# Fitting an antibody Fv to a charged face of an acetyltransferase domain protein

A surface that mixes charged and nonpolar groups poses two problems at once. A binder must cover the hydrocarbon closely, yet supply a partner for each charge it takes away from water. The site studied here, on an acetyltransferase domain containing protein, placed acids, bases and aliphatic side chains together across helices, strands and a loop.

Target sequence: MKIIDASLVEIIDRCRELIDSAMSEAGLPNRRAVPDRSIYRILSEGTDSFGLIVEDQGKPIGFASVFVFTHQHSGETFAQNDAIYLAPEYRNTSIGGRLAVLAERKAIEAGAKFFLWDVPEDSPLAKALKKRVQGRKHLLFFKEL

Starting Fv: VH: QVQLTESGPGLVAPSQSLSITCTVSGFSLTKYGVHWVRQPPGKGLEWLVVIEHDGKTYYNSALKSRLSISKDNSKSQVFLKMNSLQTDDTAMYYCARLPVKYYWGQGTTLTVSS VL: DIELTQSPATLSVTPGDSVSLSCRASQSIDIDLHWYQQKSHESPRLLIKYAELLQSGIPSRFSGSGSGTDFTLSINSVETEDFGMYFCQQSYTSTLTFGGGTKLEIK

A model of the two together, with the target as the first chain:
């Protein structure tokens, strides 16, 4: 398996099936997972965004997308995952942890002082972060109106 | 576009001092540090020194007593000085943003010869 | 300062062979190990960051692995344009270091 540096547009173009799977798994079954390529192009031009793609024999099996921004309240530079996803059959491997560590390294390169991880509470990555991170934890409630 | 360009004396006598300048464009020295790296003919790369965005400096410990680095943020210039040159200081000298993808200067050759 | 030891010093191969280059650190550097290619009369070209992150535009025949003290650059089916020098470099500390290099040459 290989981890590859990628743009957000490359993720949209190459990882369509994975994006659909991630959206379905997140409990939005009545919506087509169609991220707007033009919006992501505009967002990546206005930020120090970056992406990572995980391949198995040339086939994408995971990805991470990260935005880097200046937080309006502190003036500090933050990174936050826009998305992070790994196909279920690869979650019993080290690849998810390696992907997260590389995302943090790339964020440091982009000048981020902090990383905000936004992941499902019951996910394998959330469990790994709970063991490794000594930072602040916040609850995010998703409510459909 | 990011660009780094070295300029230096080319030929220097032993025991003299080296002064070389790195001029940068496409980024601010207040946001990124600049490194100096040298390569003797036919040999490997040797990291020398960095000046970071905030002015903090770190030196190769074996060469620290002979090196100094400074910058002028408004002129987008970084200055390397190396004292007590010897013939084995003959090398290509590069400035670079490291470990950033291919933001290396073309290098400037220094020959130390009597 | 952290020493990086590259082996072998020279690797002679025929195009189409697969090869592995080694870089060993004098202490753990986590994943903060990067690989460069340098062809004659050129500045170094970054291939891989952080042990395994393949850079954009680098052929997929290149791959990296390792963490801690032992790192490997692999080239699957060497092509004629791959001959040259390969250097590892650590960024774990503020005092960066390079390995001594491995020369990949035609047999």
């Amino acid at each position: 398996m290989k981890i590859i540096d990628a743009s957000l547009v490359e993720i949209i173009d190459r990882c369509r099936e994975l994006i659909d799977s991630a959206m379905s798994e997140a409990g939005l079954p009545n919506r087509r997972a169609v991220p707007d390529r033009s919006i992501y192009r505009i967002l990546s031009e206005g930020t120090d965004s970056f992406g990572l793609i995980v391949e198995d024999q040339g086939k994408p099996i995971g990805f991470a997308s990260v935005f880097v921004f200046t937080h309006q309240h502190s003036g500090e530079t933050f990174a936050q995952n826009d998305a992070i996803y790994l196909a279920p059959e690869y979650r019993n491997t080290s690849i998810g942890g390696r992907l997260a560590v590389l995302a943090e390294r790339k964020a440091i390169e982009a000048g981020a002082k902090f990383f905000l991880w936004d992941v499902p509470e019951d996910s394998p990555l959330a469990k790994a972060l709970k063991k490794r991170v000594q930072g602040r934890k916040h609850l995010l409630f998703f409510k459909e109106l | 576009q990011v660009q780094l360009t070295e300029s230096g004396p080319g030929l220097v006598a032993p025991s003299q001092s080296l002064s070389i300048t790195c001029t940068v464009s496409g980024f601010s020295l207040t946001k990124y540090g600049v490194h100096w790296v040298r390569q003797p003919p036919g040999k490997g790369l040797e990291w020398l020194v960095v000046i970071e965005h905030d002015g903090k400096t770190y030196y190769n410990s074996a060469l620290k007593s002979r090196l100094s680095i400074s910058k002028d943020n408004s002129k987008s210039q970084v200055f390397l000085k190396m004292n007590s040159l010897q013939t084995d200081d003959t090398a290509m000298y590069y400035c670079a943003r490291l470990p950033v993808k291919y933001y290396w200067g073309q290098g400037t050759t220094l020959t130390v010869s009597s | 300062d952290i020493e990086l030891t590259q082996s072998p010093a020279t690797l002679s191969v025929t195009p189409g062979d697969s090869v592995s280059l080694s870089c060993r650190a004098s202490q753990s550097i986590d994943i903060d190990l990067h690989w460069y290619q340098q062809k004659s009369h050129e500045s170094p070209r970054l291939l891989i960051k952080y042990a395994e992150l393949l850079q954009s535009g680098i052929p997929s025949r290149f791959s990296g692995s390792g963490s801690g003290t032992d790192f490997t650059l692999s080239i699957n089916s060497v092509e004629t344009e791959d001959f040259g020098m390969y250097f590892c470099q650590q960024s774990y500390t503020s005092t960066l270091t390079f390995g001594g290099g491995t020369k990949l040459e035609i047999k």

All structures and outcomes below came from computational prediction, not measurement, and real binding may differ. Numbering runs sequentially along each chain, not by an antibody scheme. Binder residues are labelled VH or VL, and unlabelled residues belong to the target.

In the starting model, VL CDR-L2 lay against the target's N-terminal strand and the helix carrying Leu102 and Glu109. CDR-L1 met Arg105, while VH Lys31 paired with Asp48. Each step mutated the running best, initially this starting design, and was compared with it.

## Step 1: VH Tyr32 to His, VL Tyr50 to Trp, VL Glu52 to Tyr

VH Tyr32, in CDR-H1, had no stable contact. In CDR-L2, VL Tyr50 rested on Leu102 and Arg105 and hydrogen-bonded to Glu109, while VL Glu52 formed a salt bridge with Arg98 and touched Leu102.

The variant was a far poorer predicted binder and could not be placed reliably on the target. Tryptophan lacks the phenolic hydroxyl and tyrosine lacks the negative charge, so two polar links may have failed together.

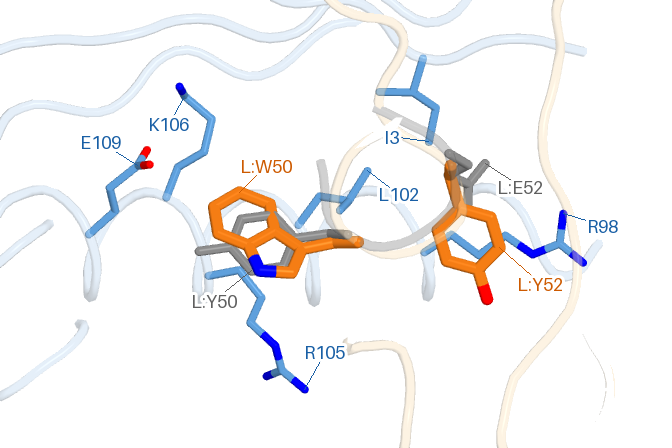
VL Tyr50 to Trp and VL Glu52 to Tyr near Arg98, Leu102, Arg105 and Glu109, with old side chains gray, new ones orange and target residues blue. Each close-up shows one of several predicted models, with close polar atoms joined by dashes; the text follows the consensus of the predictions, so the two can differ.

## Step 2: VL Leu53 to Val, VL Ser91 to Thr

VL Leu53, in CDR-L2, nestled among Ile3, Ile4, Asp5, Leu52, Leu102 and Lys106. VL Ser91, in CDR-L3, made no lasting contact.

This pair underperformed badly in silico, leaving the binding geometry uncertain. Valine is nonpolar but shorter and branched nearer the backbone, so it may have underfilled the pocket. An indirect effect of VL Thr91 could not be excluded.

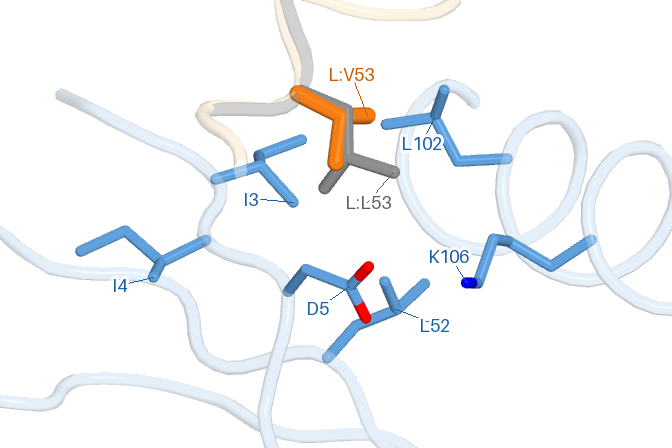
VL Leu53 to Val, superimposed beside Ile3, Leu52, Leu102 and Lys106.

## Step 3: VL Ile31 to Thr, VL Leu53 to Lys

VL Ile31, in CDR-L1, leaned on Arg105, and VL Leu53 occupied the pocket between strand and helix.

The modelled interface deteriorated sharply, and no dependable complex emerged. Lysine would bring a positive charge into largely nonpolar surroundings beside Lys106, while threonine would offer Arg105 less hydrocarbon surface.

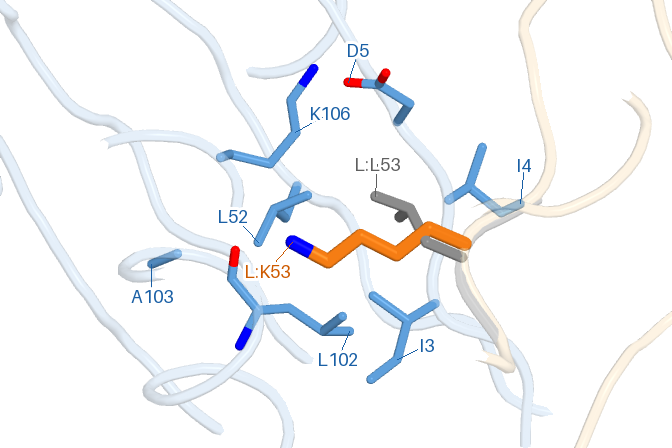
VL Leu53 to Lys, superimposed among Ile3, Asp5, Leu102 and Lys106.

## Step 4: VL Ile31 to Ser, VL Glu52 to Asp

VL Ile31 covered part of Arg105, and VL Glu52 reached past Leu102 to pair with Arg98.

By the score, the result was far inferior, with no trustworthy orientation. Aspartate keeps the charge but is one methylene shorter, perhaps too short to reach Arg98. Serine also gives up most of isoleucine's packing surface, and either loss could have been responsible.

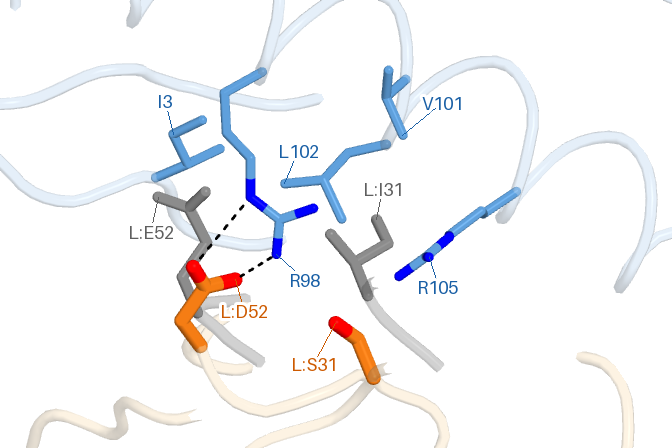
VL Glu52 to Asp and VL Ile31 to Ser near Arg98, Leu102 and Arg105.

## Step 5: VL Tyr50 to Ile, VL Leu53 to Glu

VL Tyr50 spanned the helix from Leu102 to Glu109, and VL Leu53 joined that helix to the strand residues Ile3 to Asp5.

These mutations were expected to reduce affinity greatly, and the model settled on no clear arrangement. Isoleucine cannot donate a side-chain hydrogen bond to Glu109, and burying glutamate near Asp5 would probably be costly.

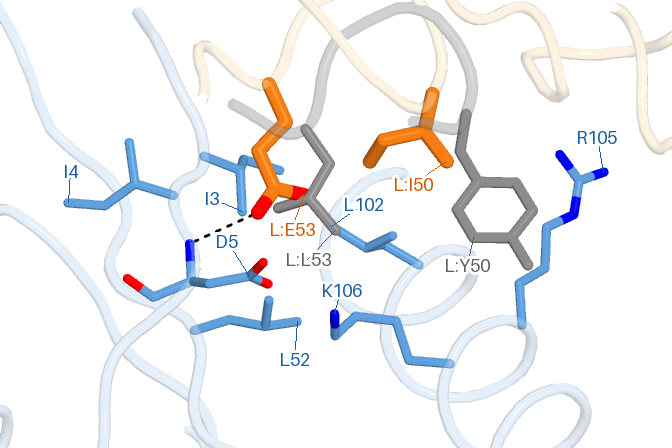
VL Leu53 to Glu and VL Tyr50 to Ile beside Ile3, Asp5, Leu102 and Arg105.

## Step 6: VL Leu53 to Arg, VL Leu54 to Arg, VL Gln55 to Lys

Next to the pocket-filling VL Leu53, VL Leu54 made main-chain hydrogen bonds with Ile3 and Asp5 and lay against Ile4. VL Gln55 only grazed Asp5.

A much poorer predicted binder resulted, with no credible docking. Three consecutive cations would face a site already bearing Lys2 and Lys106, so repulsion plausibly compounded the loss of nonpolar packing.

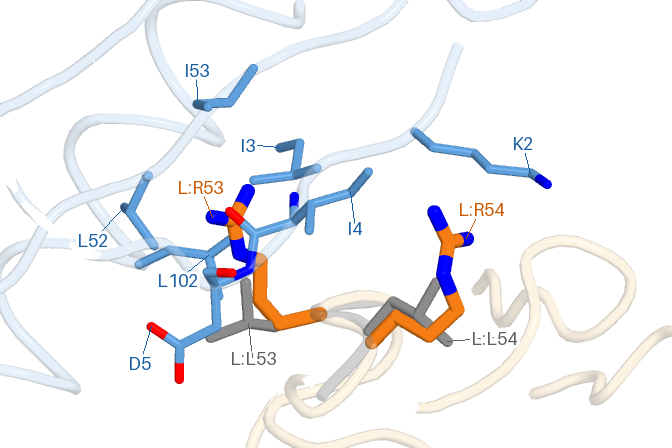
VL Leu53 to Arg and VL Leu54 to Arg, superimposed near Lys2, Ile3, Ile4 and Asp5.

## Step 7: VH Asp54 to Asn, VH Pro99 to Thr

Neither VH Asp54, in CDR-H2, nor VH Pro99, in CDR-H3, held a steady contact with the target.

The variant outperformed the starting design in silico and became the running best, carrying both mutations forward. VH Thr99 hydrogen-bonded to the backbone of Glu109. Its neighbor VH Val100 gained packing against Asp48 and a backbone hydrogen bond to Glu109, and VH Tyr32 now hydrogen-bonded to Asp48.

Proline restricts the main chain and has no hydrogen bond donor, so threonine may have both freed the loop and anchored it. VH Asn54 remained out of contact, although its contribution was not tested separately.

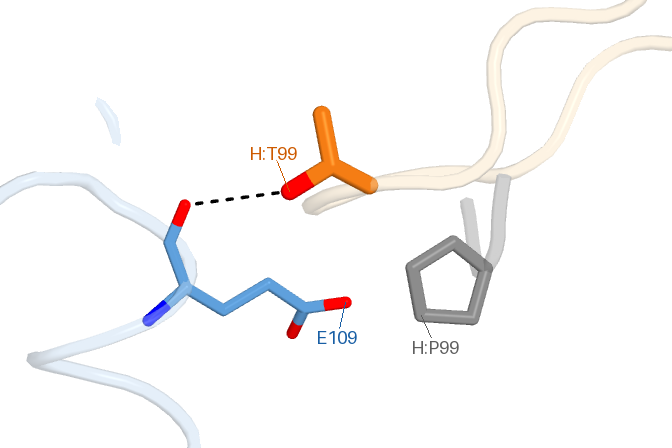
VH Pro99 to Thr, superimposed beside Glu109.

## Step 8: VH Val100 to Ile, VL Asp32 to Gly, VL Leu54 to Pro

VH Val100 touched Asp48, Glu109 and Ala110. VL Asp32, in CDR-L1, formed a salt bridge with Arg105, and VL Leu54 paired its backbone with the target strand.

The modelled interface deteriorated severely, and its geometry became unreliable. Proline lacks the amide hydrogen used in strand pairing, glycine cannot form a salt bridge, and isoleucine adds bulk. Any of these might have contributed.

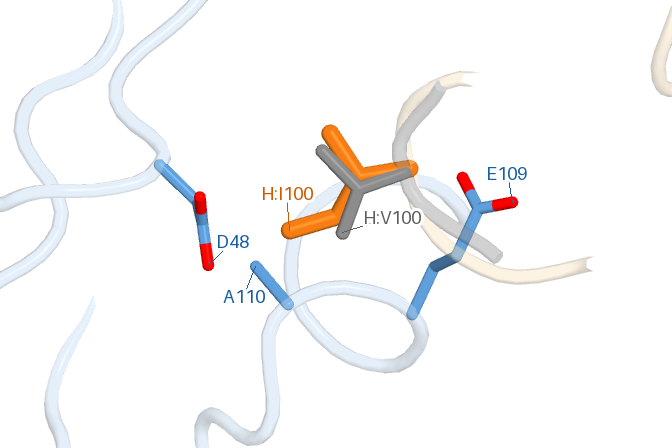
VH Val100 to Ile, superimposed near Asp48, Glu109 and Ala110.

## Step 9: VH Lys56 to Asp, VL Leu54 to Asp, VL Thr95 to Arg

VH Lys56, in CDR-H2, and VL Thr95, in CDR-L3, had no persistent contacts. VL Leu54 lay on Ile4 and bonded through its main chain to Ile3 and Asp5.

This combination was a better predicted binder, and all three mutations entered the running best. VL Asp54 preserved the strand pairing and the Ile4 contact while adding a salt bridge to Lys2. VL Phe62, in the framework, also gained a backbone hydrogen bond to Lys2.

Because the strand pairing used main-chain atoms, the side chain was apparently free to recruit a nearby charge. That was the most direct explanation, though the other two mutations, still without contacts, could have helped indirectly.

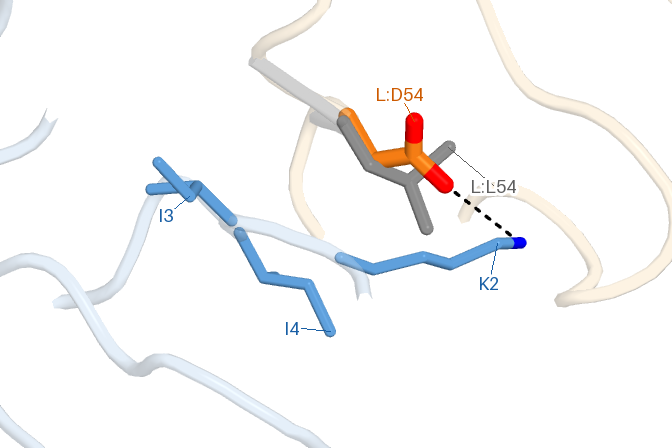
VL Leu54 to Asp alongside Lys2, Ile3 and Ile4.

## Step 10: VH Val100 to Ile, VL Tyr50 to Ile, VL Leu53 to Ala

VH Val100 sat against Asp48 and Glu109, and VL Tyr50 also engaged Glu109. VL Leu53 now contacted Ile3, Ile4, Asp5, Leu52 and Lys106.

The design fell far below the running best by the score and lacked a convincing binding mode. All three replacements were nonpolar, but alanine would leave a cavity and VL Ile50 would lose a hydrogen bond. The effect of VH Ile100 again remained unresolved.

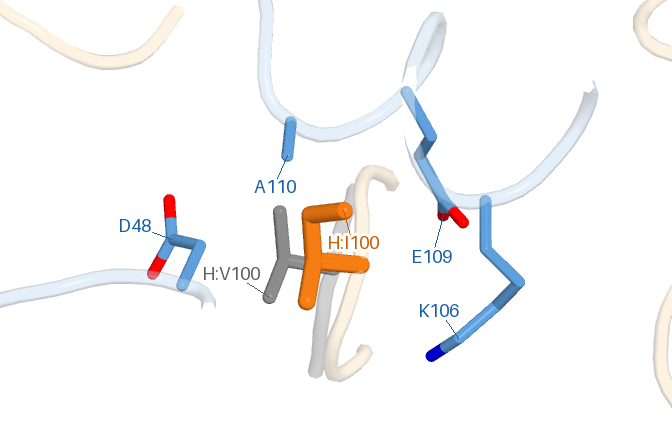
VH Val100 to Ile, superimposed beside Asp48, Lys106, Glu109 and Ala110.

## Step 11: VH Thr99 to Ser, VL Asp30 to Glu, VL Tyr50 to Asp

VH Thr99 bonded to the Glu109 backbone, VL Asp30 in CDR-L1 paired with Arg105, and VL Tyr50 covered Leu102 and Arg105.

A large reduction in affinity was expected, and the Fv's position was left in doubt. The first two mutations were conservative, which made VL Asp50 the likeliest cause: it removed the ring and put an acid near Glu109.

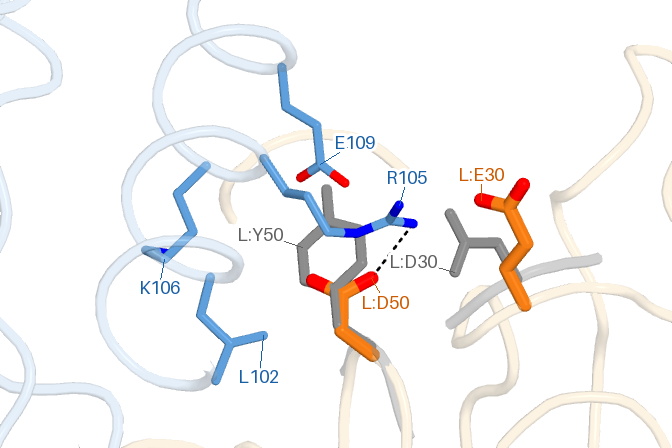
VL Tyr50 to Asp and VL Asp30 to Glu near Leu102, Arg105 and Glu109.

## Step 12: VL Lys49 to Asp, VL Gln55 to Tyr

The framework residue VL Lys49 formed a salt bridge with Glu109 but lay close to the like charge of Lys106. VL Gln55 brushed Asp5.

The variant underperformed by a wide margin in silico. VL Asp49 paired with Lys106 but now sat near the like charge of Glu109, and VL Tyr55 still scarcely met Asp5. VH Val100 and VL Tyr50 both gained contacts with Lys106. Reversing the charge thus exchanged one repulsion for another, and pairing with Glu109 may have been the more valuable arrangement.

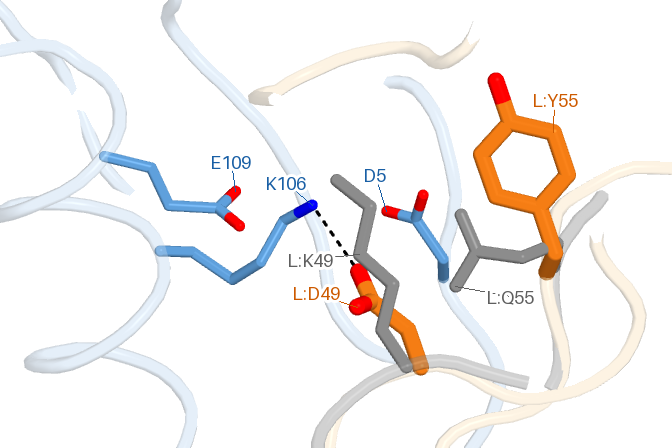
VL Lys49 to Asp and VL Gln55 to Tyr near Asp5, Lys106 and Glu109.

## Step 13: VH Tyr102 to Ala, VL Lys49 to Arg

VH Tyr102, in CDR-H3, made only a glancing contact with Glu109, the salt-bridge partner of VL Lys49.

The modelled interface deteriorated markedly. VL Arg49 kept the salt bridge, and both it and VH Thr99 packed against Glu109. However, VH Ala102 made no stable contact, and VH Lys31 lost its salt bridge to Asp48. The contacts did not fully explain so large a decline. Possibly the tyrosine had supported the VH loops, or arginine's bulk shifted them.

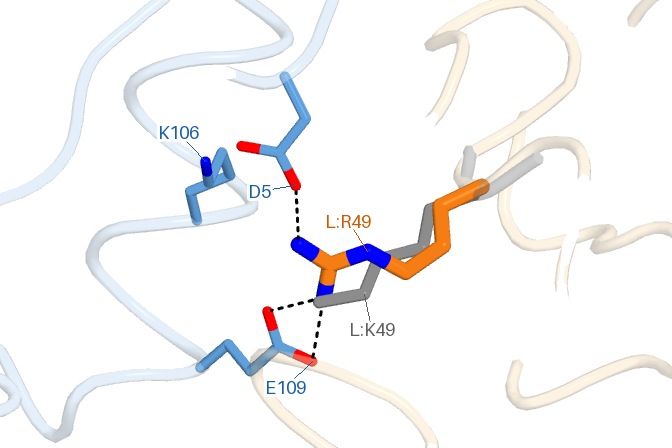
VL Lys49 to Arg beside Asp5, Lys106 and Glu109.

## Step 14: VH Thr99 to Pro, VL Asp54 to Leu

VH Thr99 held the Glu109 backbone, and VL Asp54 paired with Lys2. Both mutations restored starting residues.

The double reversion was a far poorer predicted binder. VH Pro99 lost contact, and VL Leu54 kept the strand pairing without the salt bridge. The links from VH Lys31 to Asp48, VH Val100 to the Glu109 residue through a backbone hydrogen bond, and VL Phe62 to Lys2 also disappeared. Since the other three adopted mutations remained, at least one of these two positions mattered, though their shares could not be separated.

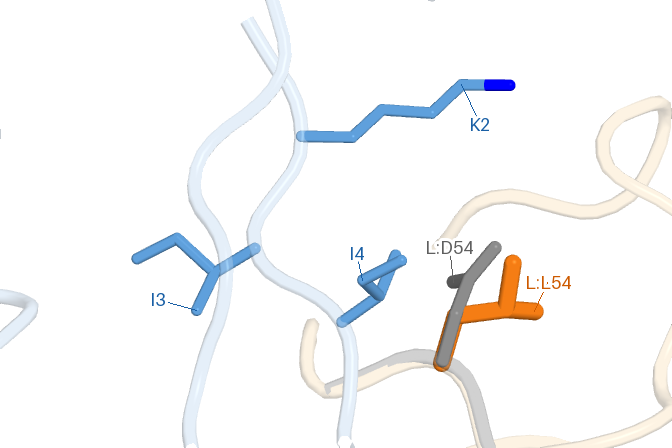
VL Asp54 to Leu alongside Lys2, Ile3 and Ile4.

## Step 15: VL Tyr50 to Asp, VL Leu53 to Trp

VL Tyr50 lay across Leu102 and Arg105, while VL Leu53 fitted between Ile3, Leu52 and Lys106.

The pair proved greatly inferior by the score and yielded no well-defined complex. Tryptophan may have been too large for the pocket, and aspartate would again replace a hydrogen bond to Glu109 with repulsion.

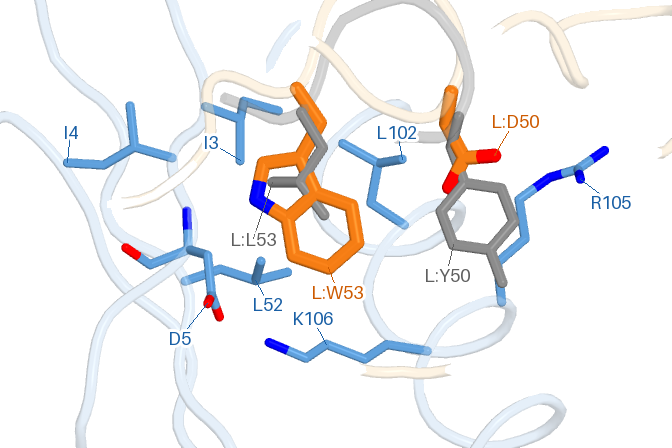
VL Leu53 to Trp and VL Tyr50 to Asp near Ile3, Leu52, Leu102 and Arg105.

## Step 16: VL Tyr50 to His, VL Leu53 to Arg

VL Tyr50 offered its hydroxyl to Glu109, and VL Leu53 packed between the strand and Lys106.

Affinity was expected to drop steeply, and no placement was dependable. Histidine retains a ring and a donor but has less reach than tyrosine. Arginine probably suited the pocket poorly in both length and charge.

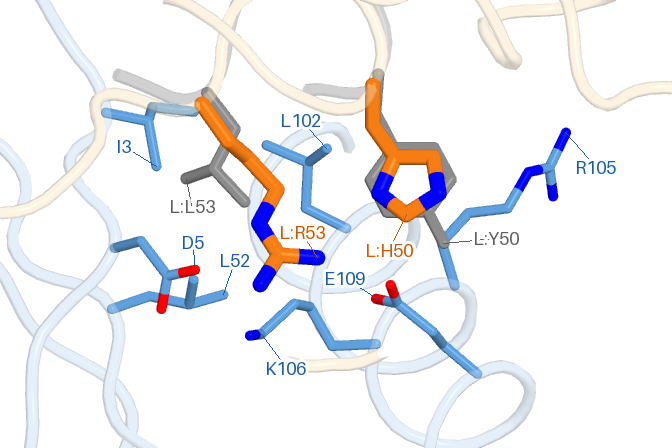
VL Leu53 to Arg and VL Tyr50 to His, superimposed near Ile3, Leu102, Lys106 and Glu109.

## Step 17: VL Leu53 to Glu, VL Ser56 to Asn

VL Leu53 filled its pocket, whereas VL Ser56, also in CDR-L2, only skimmed Asp5 and Glu10.

This design underperformed heavily in silico, without a reliable bound structure. Given the marginal role of VL Ser56, the likelier cause was a carboxylate among Ile3, Ile4 and Leu52, for which nearby Lys106 apparently could not compensate.

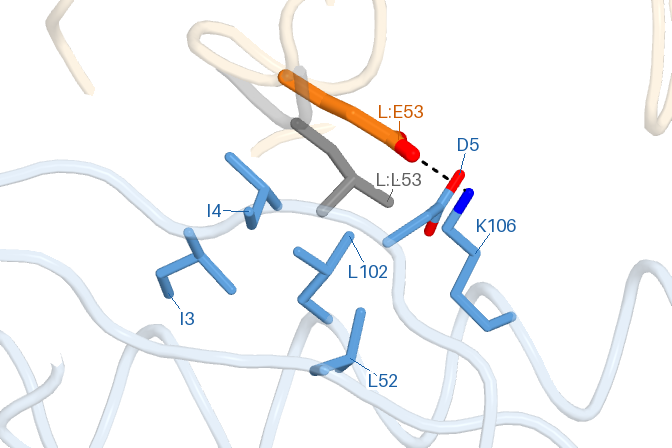
VL Leu53 to Glu among Ile3, Ile4, Asp5, Leu52 and Lys106.

## The final design

The best design came from step 9 and carried VH Asn54, VH Asp56, VH Thr99, VL Asp54 and VL Arg95. It was a far better predicted binder than the starting Fv, with a confidently modelled interface.

Final Fv: VH: QVQLTESGPGLVAPSQSLSITCTVSGFSLTKYGVHWVRQPPGKGLEWLVVIEHNGDTYYNSALKSRLSISKDNSKSQVFLKMNSLQTDDTAMYYCARLTVKYYWGQGTTLTVSS VL: DIELTQSPATLSVTPGDSVSLSCRASQSIDIDLHWYQQKSHESPRLLIKYAELDQSGIPSRFSGSGSGTDFTLSINSVETEDFGMYFCQQSYTSRLTFGGGTKLEIK

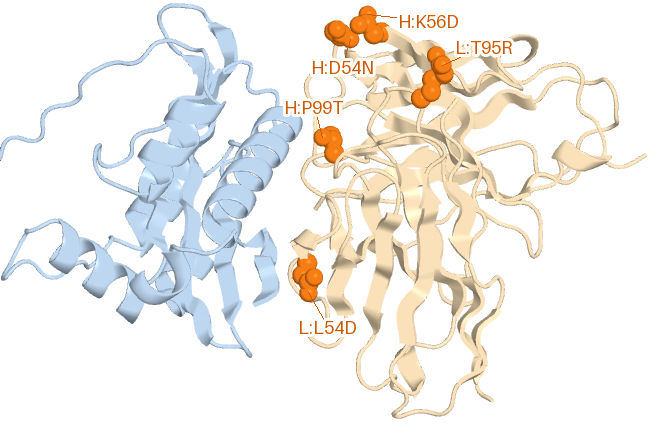
The final complex, with the target pale blue, the binder pale orange and side chains that differ from the start as orange spheres.

## What the target wanted from a binder

The predictions favored a CDR-L2 core with a leucine-shaped nonpolar side chain at VL 53 and tyrosine at VL 50, combining a flat ring with a donor for Glu109. Every variant altering either fared much worse, although neither was mutated alone.

Around that core, they favored matched charges: VL Asp54 for Lys2, VL Glu52 for Arg98, VL Asp30 and VL Asp32 for Arg105, VL Lys49 for Glu109 and VH Lys31 for Asp48. VL Ile31 added packing on Arg105. Backbone hydrogen bonds completed the interface, through strand pairing at VL 54 and the hold of VH Thr99 and VH Val100 on Glu109.

The predictions argued against charge or altered size at VL 53, acids facing Glu109, and proline at VL 54 or VH 99. Even conservative replacements at contact positions warranted caution, since keeping a charge or a nonpolar character did not guarantee the same fit.